Researcher: The starting design is a 72-residue minibinder against a pyridoxamine 5'-phosphate oxidase N-terminal domain-containing protein from Pseudomonadota.

Target sequence: MGTNQNRDDDIKLPEIADECRRFLASFQSTLLGTVDTDGRPDVSYAPVVNMDQAFYLLVSELSAHTGNMRRQGSAALLFIEDERDAAQIYARRRLSFSCHAQACDRDGETWKRLIPLFRDQFGPVVDTLVNLQDFFLFHLIPEHGRWVTGFGKAFRFKGIRFEDAEHLGPDQVKPRS

Starting binder: MERIKELVRKFADNIMFHVNIYKFLNMPEGKRKAFFEYLKKQYGEETAEGMFEVFKYLAKNGHKKLIKELRE

The predicted pose of the binder on its target:
Amino acid sequence: MGTNQNRDDDIKLPEIADECRRFLASFQSTLLGTVDTDGRPDVSYAPVVNMDQAFYLLVSELSAHTGNMRRQGSAALLFIEDERDAAQIYARRRLSFSCHAQACDRDGETWKRLIPLFRDQFGPVVDTLVNLQDFFLFHLIPEHGRWVTGFGKAFRFKGIRFEDAEHLGPDQVKPRS
Amino acid sequence: MERIKELVRKFADNIMFHVNIYKFLNMPEGKRKAFFEYLKKQYGEETAEGMFEVFKYLAKNGHKKLIKELRE
């Protein structure tokens, strides 16, 4: 009951890294930020597989986000807890990434390795999708990321290297270089 | 072509649109009328009509042509 020490002031990076990994593992899809032909932001979502320090999407050329990623070579990902689960709406737990994006060759080595994982995770509908000529596997390579805890603390990291997370507090904000 | 592109953008984020493309392209032509009635029941007449416009376009022209047009 009364064990409320000042542990909120003690940031333990290995515990942050574990928290990020568990949070990420709880998702089957990502919110997806892309840039359209007019240079405007577009927000969508896609089912996602996380593997090999990267993300993979199986998406249709008929969807706007696919053409956007192909033209720009980039995308943003957002994993955010449901509003109903948030203790405070301004402190919703969330994990975001800035990624490079590139299409994988159909029936190439990456495709053959990843499509069974999509099938296992998302079920037999994937069998239908891969038989459509407009579906492609996209490889999203994280450049940097940001984690916000349920208590409003923010961290950043390069790629998807959660162990290297850096707390973003007033005392730790340096001039950009 | 502009109408086809608009319909594609309207429907493409629905997984069942893609599943229904697959079904349409792989069914005998004689079954298309019954399939249209099924889609009307599921989605309403306006939506079913729009979907069928895209399905028929793809059956006639292929995916490659539509993808090329969507890329601009």

How does it sit?

Modeller: All structures and binding effects here are computed, not measured. The binder gathers Val8 and Ala12 of helix 1, His18 of helix 2, and Leu66 and Leu70 of helix 5 around the target's loop residue Leu62. Along helix 2, Ile15, His18 and Tyr22 cover a patch formed by target Thr128, Leu129, Asn131, Leu132 and Phe135. Helix 5 also meets an acidic edge, where binder His63 hydrogen-bonds to target Asp134 and binder Arg71 forms a salt bridge with target Glu61.

Researcher: Each trial mutates the best binder so far, the template. What happens with p.Asp13Thr and p.His18Lys?

Modeller: The loop residue Asp13 grazes target Ser63, while His18 rests against target Leu62 and Phe135. Predicted affinity falls sharply, and the template stays. No reliable pose emerges. A charged lysine may suit those nonpolar neighbours poorly, but the two mutations cannot be separated here.

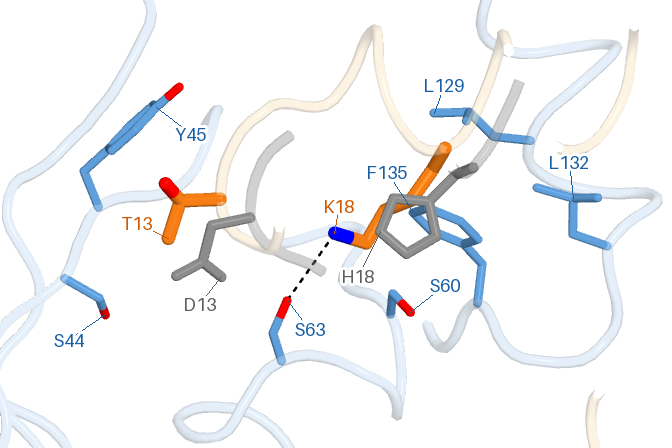
Binder p.Asp13Thr and p.His18Lys, with old side chains gray, new ones orange, and target residues including Ser63, Leu132 and Phe135 blue. Dashes in these pictures mark polar contacts in a single prediction; only those that persist from model to model count as bonds in the text.

Researcher: What about p.Ala12Lys?

Modeller: Ala12 nestles against target Leu62 and Ser63, with a backbone hydrogen bond to the serine. Predicted affinity falls, so alanine stays. Lysine only brushes those two residues, suggesting that a long, charged side chain fits this close approach less well.

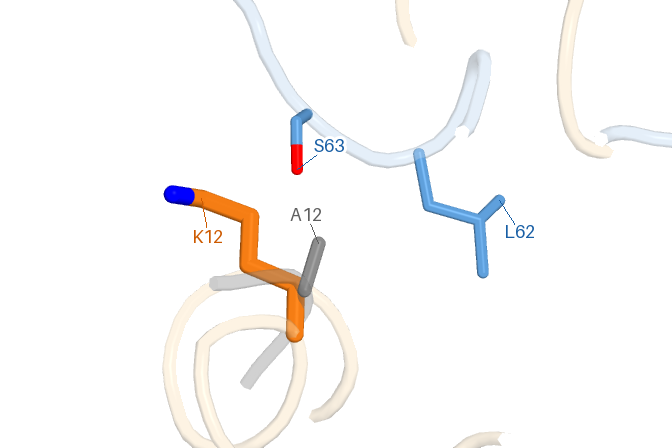
Binder p.Ala12Lys beside target Leu62 and Ser63.

Researcher: And p.Ile21Ala together with p.Glu72Arg?

Modeller: Ile21, in helix 2, lightly touches target Leu62 and Leu132, and the terminal Glu72 has no lasting contact. Predicted affinity rises, and both mutations enter the template. Neither new residue holds a steady contact, and packing is lost between binder Ala12 and target Ser63 and between binder His18 and target Leu62. The contacts do not explain the gain.

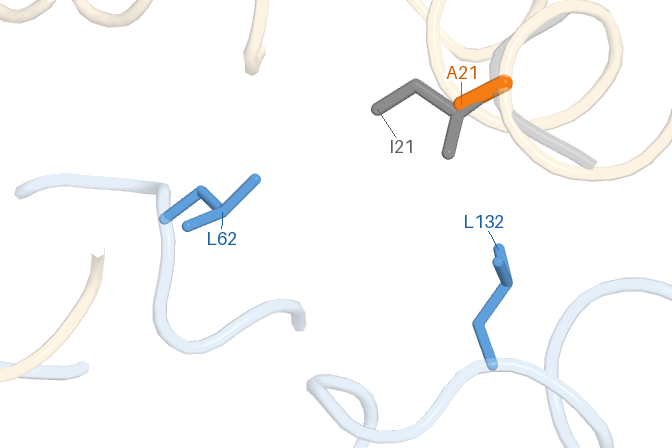
Binder p.Ile21Ala with target Leu62 and Leu132.

Researcher: How does p.His63Leu fare in helix 5?

Modeller: His63 lies against target Gln133 and Asp134, hydrogen-bonding to the latter. There is a large fall in predicted affinity, and the template keeps histidine. Leucine touches both residues and target Leu62, but cannot make that bond. Binder His18 regains target Leu62, while binder Ile15 and Ile67 lose target Val125 and Asp134, respectively. Leaving the aspartate without its polar partner is a plausible cost.

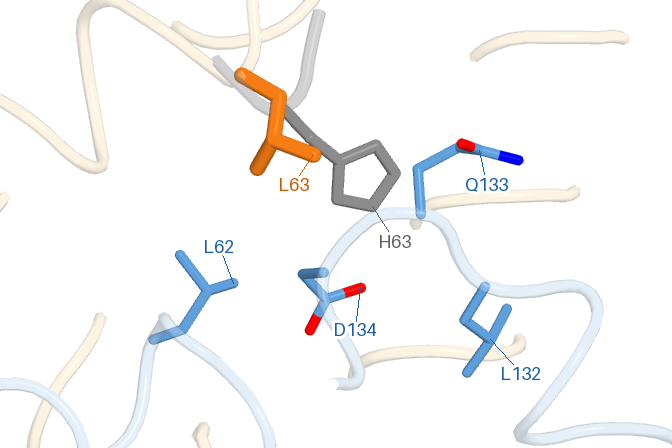
Binder p.His63Leu near target Leu62, Gln133 and Asp134.

Researcher: What comes of combining p.Val8Leu, p.Asp13Gln and p.Tyr22Glu?

Modeller: In this template, Val8 touches target Leu62, Asp13 hydrogen-bonds to target Ser63, and Tyr22 covers target Thr128, Asn131 and Leu132. Predicted affinity falls steeply, and none is kept. Leu8 retains its contact, but Gln13 merely skims target Ser44, Tyr45, Ser63 and His65, and Glu22 loses Asn131. Losing either the aromatic cover or the hydrogen bond could matter, though no mutation is isolated.

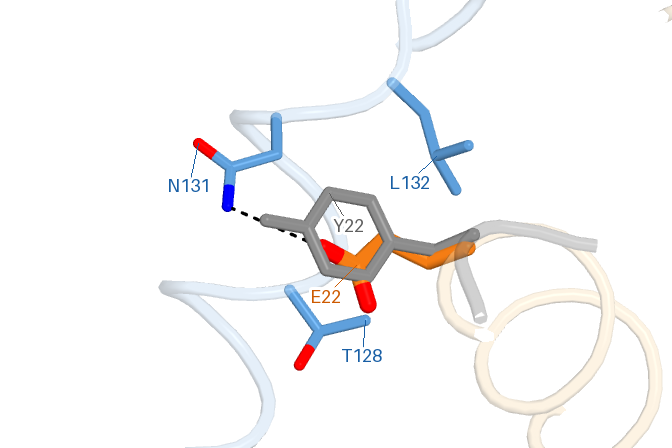
Binder p.Tyr22Glu with target Thr128, Asn131 and Leu132.

Researcher: What does p.Ile67Lys do?

Modeller: Ile67, in helix 5, sits against target Glu61 and Asp134. Predicted affinity falls far below the template's, so isoleucine stays. The variant has no dependable pose. Lysine might seem a natural partner for two acids, but the shape of a branched, nonpolar side chain may matter more here than opposite charge.

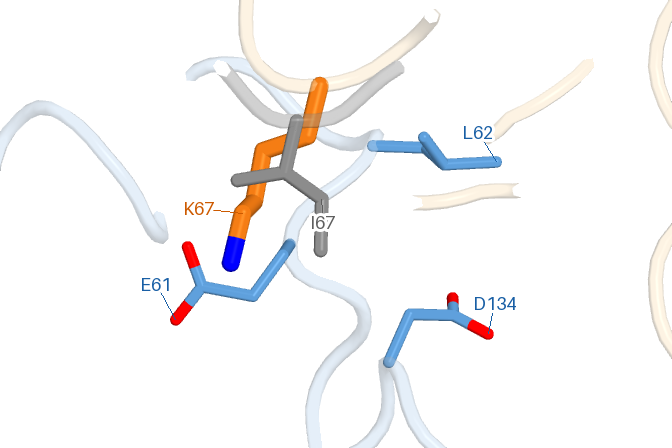
Binder p.Ile67Lys near target Glu61, Leu62 and Asp134.

Researcher: How about p.His18Asn with p.Arg71Glu?

Modeller: His18 leans on target Phe135, and binder Arg71 pairs with target Glu61. The pair brings a sharp fall in predicted affinity and is dropped. Without a trustworthy pose, I can only suggest that removing the ring costs packing, or that the new acid repels Glu61.

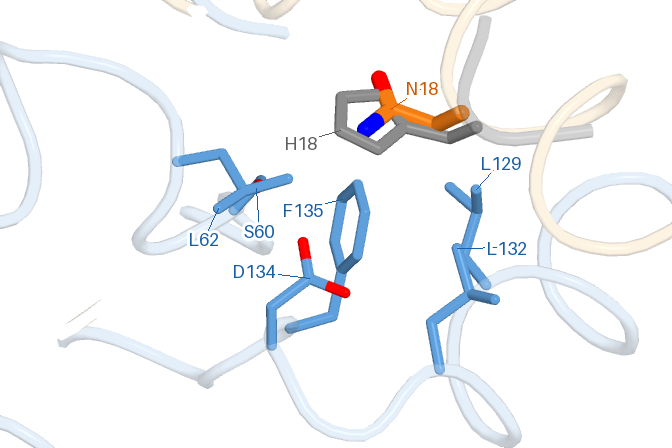
Binder p.His18Asn with target residues including Leu62, Leu132 and Phe135.

Researcher: And if p.His18Asn comes with p.Ile67Lys?

Modeller: That alters the ring against target Phe135 and the side chain against target Glu61 and Asp134. Predicted affinity falls heavily, leaving the template unchanged. Again the binder cannot be placed reliably. Since p.Ile67Lys alone produces a large fall, this trial says little about the asparagine.

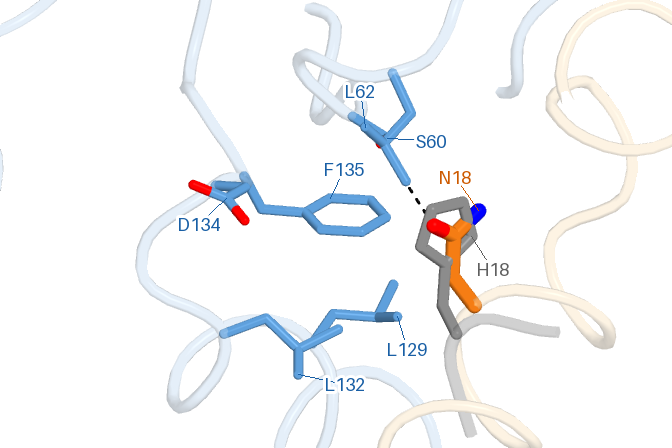
Binder p.His18Asn among target Leu129, Leu132, Asp134 and Phe135.

Researcher: What about p.His18Tyr and p.Ile67Ala at those same positions?

Modeller: The starting contacts are the same: target Phe135 for His18, and target Glu61 and Asp134 for Ile67. Here too predicted affinity falls greatly, and neither is adopted. No convincing pose results. Tyrosine might crowd its site and alanine might leave a gap, but either could be responsible.

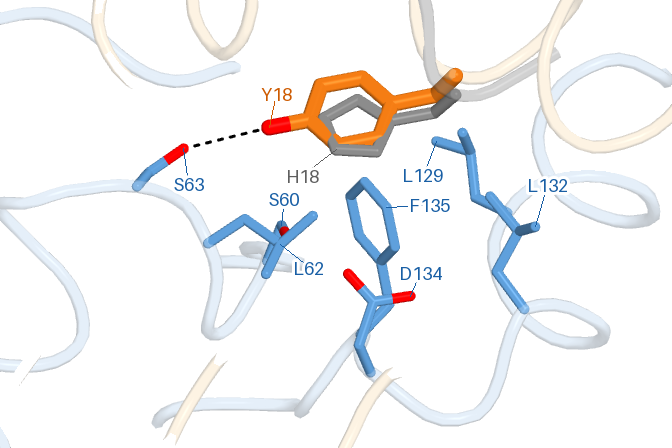
Binder p.His18Tyr near target Leu62, Leu129, Leu132 and Phe135.

Researcher: Back in helix 1, what follows from p.Ala12Phe?

Modeller: Ala12 touches target Leu62 and has its backbone hydrogen bond to target Ser63. Predicted affinity falls sharply, so alanine remains. The pose becomes uncertain. Where the backbone comes this near the target, there is probably too little room for a phenyl ring.

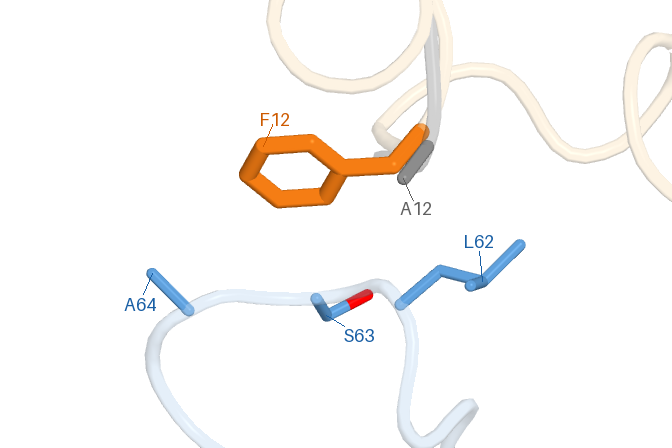
Binder p.Ala12Phe beside target Leu62, Ser63 and Ala64.

Researcher: And p.Ala12Val with p.Asp13Asn?

Modeller: Both original residues hydrogen-bond to target Ser63, and Ala12 also meets target Leu62. Predicted affinity holds about level, and the template is retained. Val12 rests against Leu62 and Ser63, Asn13 has no stable contact, and binder Ile67 loses target Asp134. A modestly larger side chain seems tolerable at position 12, and its packing may offset the lost hydrogen bonds.

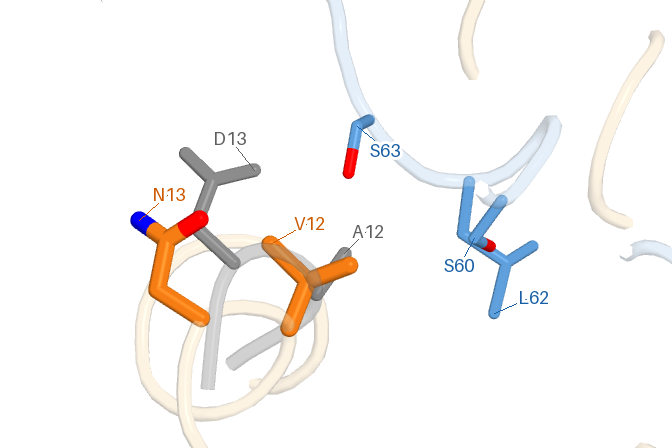
Binder p.Ala12Val and p.Asp13Asn with target Ser60, Leu62 and Ser63.

Researcher: What happens in helix 5 with p.His63Tyr and p.Leu66Val?

Modeller: His63 contacts target Gln133 and hydrogen-bonds to target Asp134, while Leu66 helps enclose target Leu62. The fall in predicted affinity is large, and both are discarded. There is no reliable pose to inspect. Tyrosine may be too long to reproduce the bond, or valine too short to maintain the enclosure.

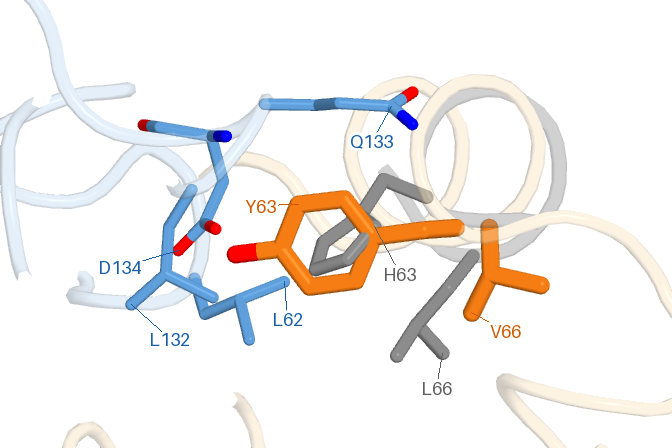
Binder p.His63Tyr and p.Leu66Val, laid onto the earlier design's pose, near target Leu62, Gln133 and Asp134.

Researcher: How do p.Ala21Arg, p.Lys56Tyr and p.His63Leu do together?

Modeller: Neither Ala21 nor Lys56, in helix 4, steadily touches the target, and His63 has its contacts with target Gln133 and Asp134. Predicted affinity rises, making this the template. Arg21 lies along target Leu132 and forms a salt bridge with Asp134. Leu63 meets Gln133 and Asp134, Tyr56 makes no lasting contact, and binder Ile67 loses Asp134. Since p.His63Leu alone fares badly, arginine may be replacing histidine as the aspartate's polar partner, although this trial cannot assign the credit.

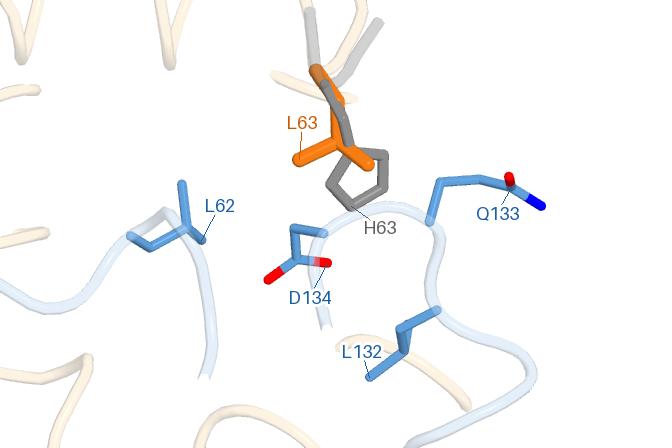
Binder p.His63Leu with target Leu132, Gln133 and Asp134.

Researcher: What does p.Arg21Val do to that template?

Modeller: It replaces the residue spanning target Leu132 and Asp134. Predicted affinity falls steeply, so arginine stays. Valine scarcely reaches Leu132 and cannot form the salt bridge. Binder His18 gains target Leu62, while binder Ile15 loses target Val125. This single mutation supports the idea that arginine's reach and charge matter once position 63 is leucine.

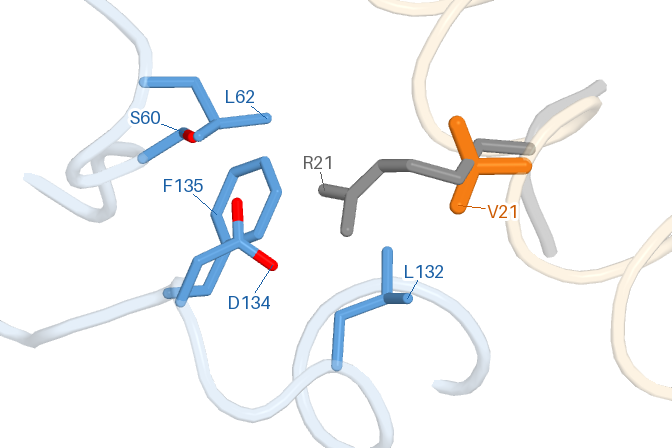
Binder p.Arg21Val near target Leu62, Leu132 and Asp134.

Researcher: And p.Arg71Glu by itself?

Modeller: Binder Arg71 makes a salt bridge and a backbone hydrogen bond with target Glu61, touches target Gly67, and sits near the like-charged target Arg70. Predicted affinity falls, and the mutation is left out. The new glutamate pairs with the target's own Arg71, which apparently does not make up for the lost hold on Glu61.

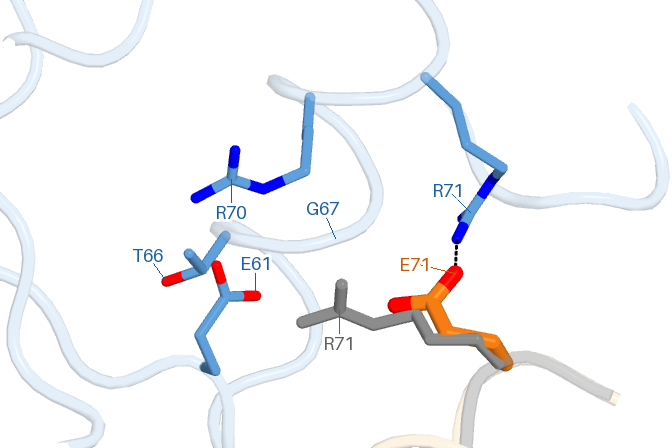
Binder p.Arg71Glu with the target's Glu61, Gly67, Arg70 and Arg71.

Researcher: What about p.His18Val?

Modeller: His18 still rests on target Phe135. With valine, predicted affinity falls, so histidine is kept. Val18 preserves that contact, but binder Ala12 loses its backbone bond to target Ser63, and binder Ile15 loses target Leu129. Histidine may therefore help seat the neighbouring parts of the binder.

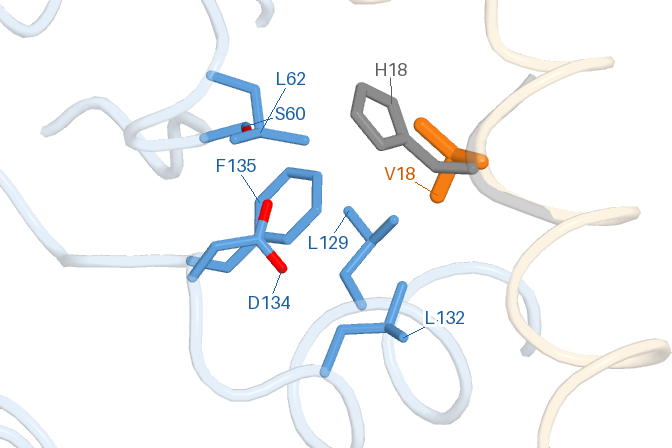
Binder p.His18Val among target Leu62, Leu129, Leu132 and Phe135.

Researcher: How does p.Asn61Asp fare?

Modeller: Binder Asn61 lies in a loop with no persistent target contact. Predicted affinity rises, and the mutation joins the template. Asp61 has no steady contact either, but binder His18 gains target Leu132, binder Ile67 regains target Asp134, and binder Leu70 makes a backbone hydrogen bond with target Arg71. The effect looks indirect, perhaps because aspartate steadies the start of helix 5.

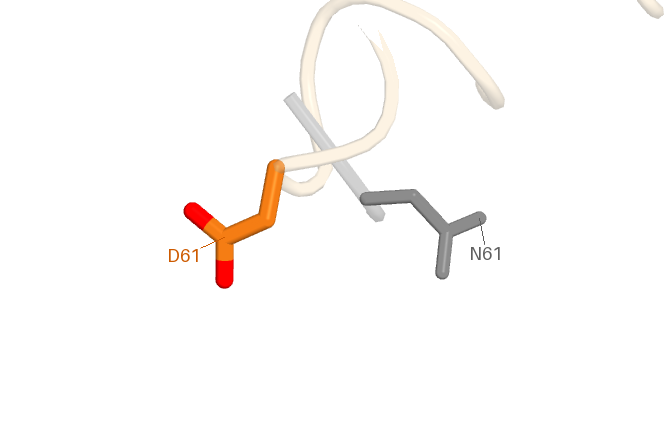
Binder p.Asn61Asp, with no target residue close enough to be drawn.

Researcher: And p.Arg72Glu, restoring the original terminal residue?

Modeller: Binder Arg72 has a backbone hydrogen bond with target Arg71. Predicted affinity is essentially unchanged, and the template keeps arginine. Glu72 only grazes target Thr37 and Arg71. Charge at this terminus appears to matter little, at least in this background.

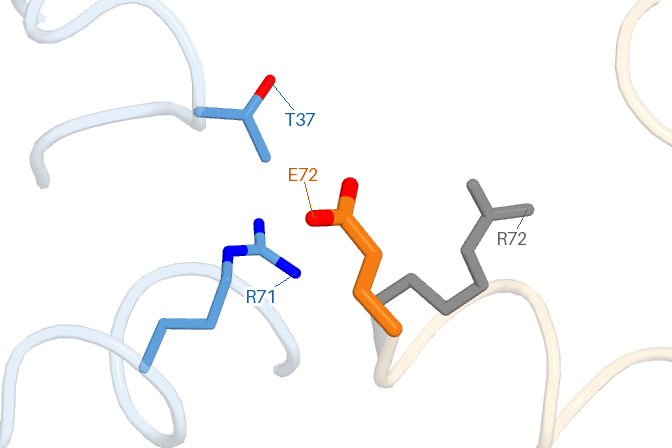
Binder p.Arg72Glu beside target Thr37 and Arg71.

Researcher: Which design is best overall?

Modeller: It carries p.Ile21Arg, p.Lys56Tyr, p.Asn61Asp, p.His63Leu and p.Glu72Arg relative to the start. Its predicted affinity is far higher, and its interface is modelled with confidence.

Final binder: MERIKELVRKFADNIMFHVNRYKFLNMPEGKRKAFFEYLKKQYGEETAEGMFEVFYYLAKDGLKKLIKELRR

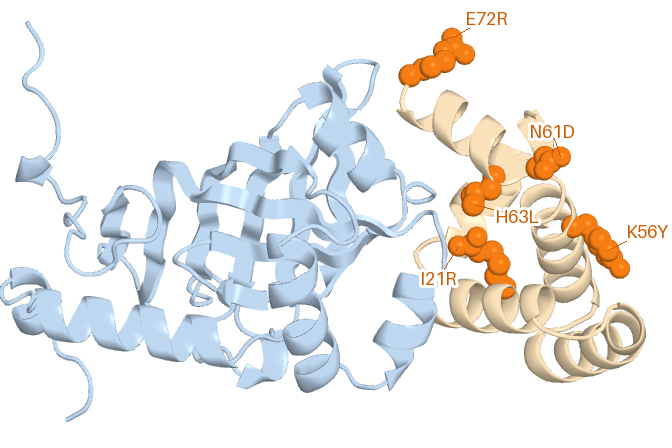
The whole final complex, with the target pale blue, the binder pale orange, and side chains that differ from the start as orange spheres.

Researcher: So what does this target want from a binder?

Modeller: The predictions favor a nonpolar enclosure for target Leu62, built from binder Val8, Ala12, Leu66 and Leu70, with position 12 kept small. Along helix 2, the favored design has Ile15 against target Val125 and Leu129, His18 against target Leu132 and Phe135, and the aromatic Tyr22 over target Thr128, Asn131 and Leu132. Of these binder positions, only 12 and 18 are tested by single mutations.

At the acidic edge, they favor long, positive side chains: binder Arg21 for target Asp134 and binder Arg71 for target Glu61, with the nonpolar binder Ile67 against both acids. Asp134 seems to need a polar partner, so leucine at binder position 63 is favored only in designs that also have Arg21. Away from the interface, aspartate is preferred to asparagine at binder position 61.

On the binder, the predictions argue against lysine or phenylalanine at 12, replacing His18, shortening Arg21 to valine, lysine at 67, and glutamate at 71.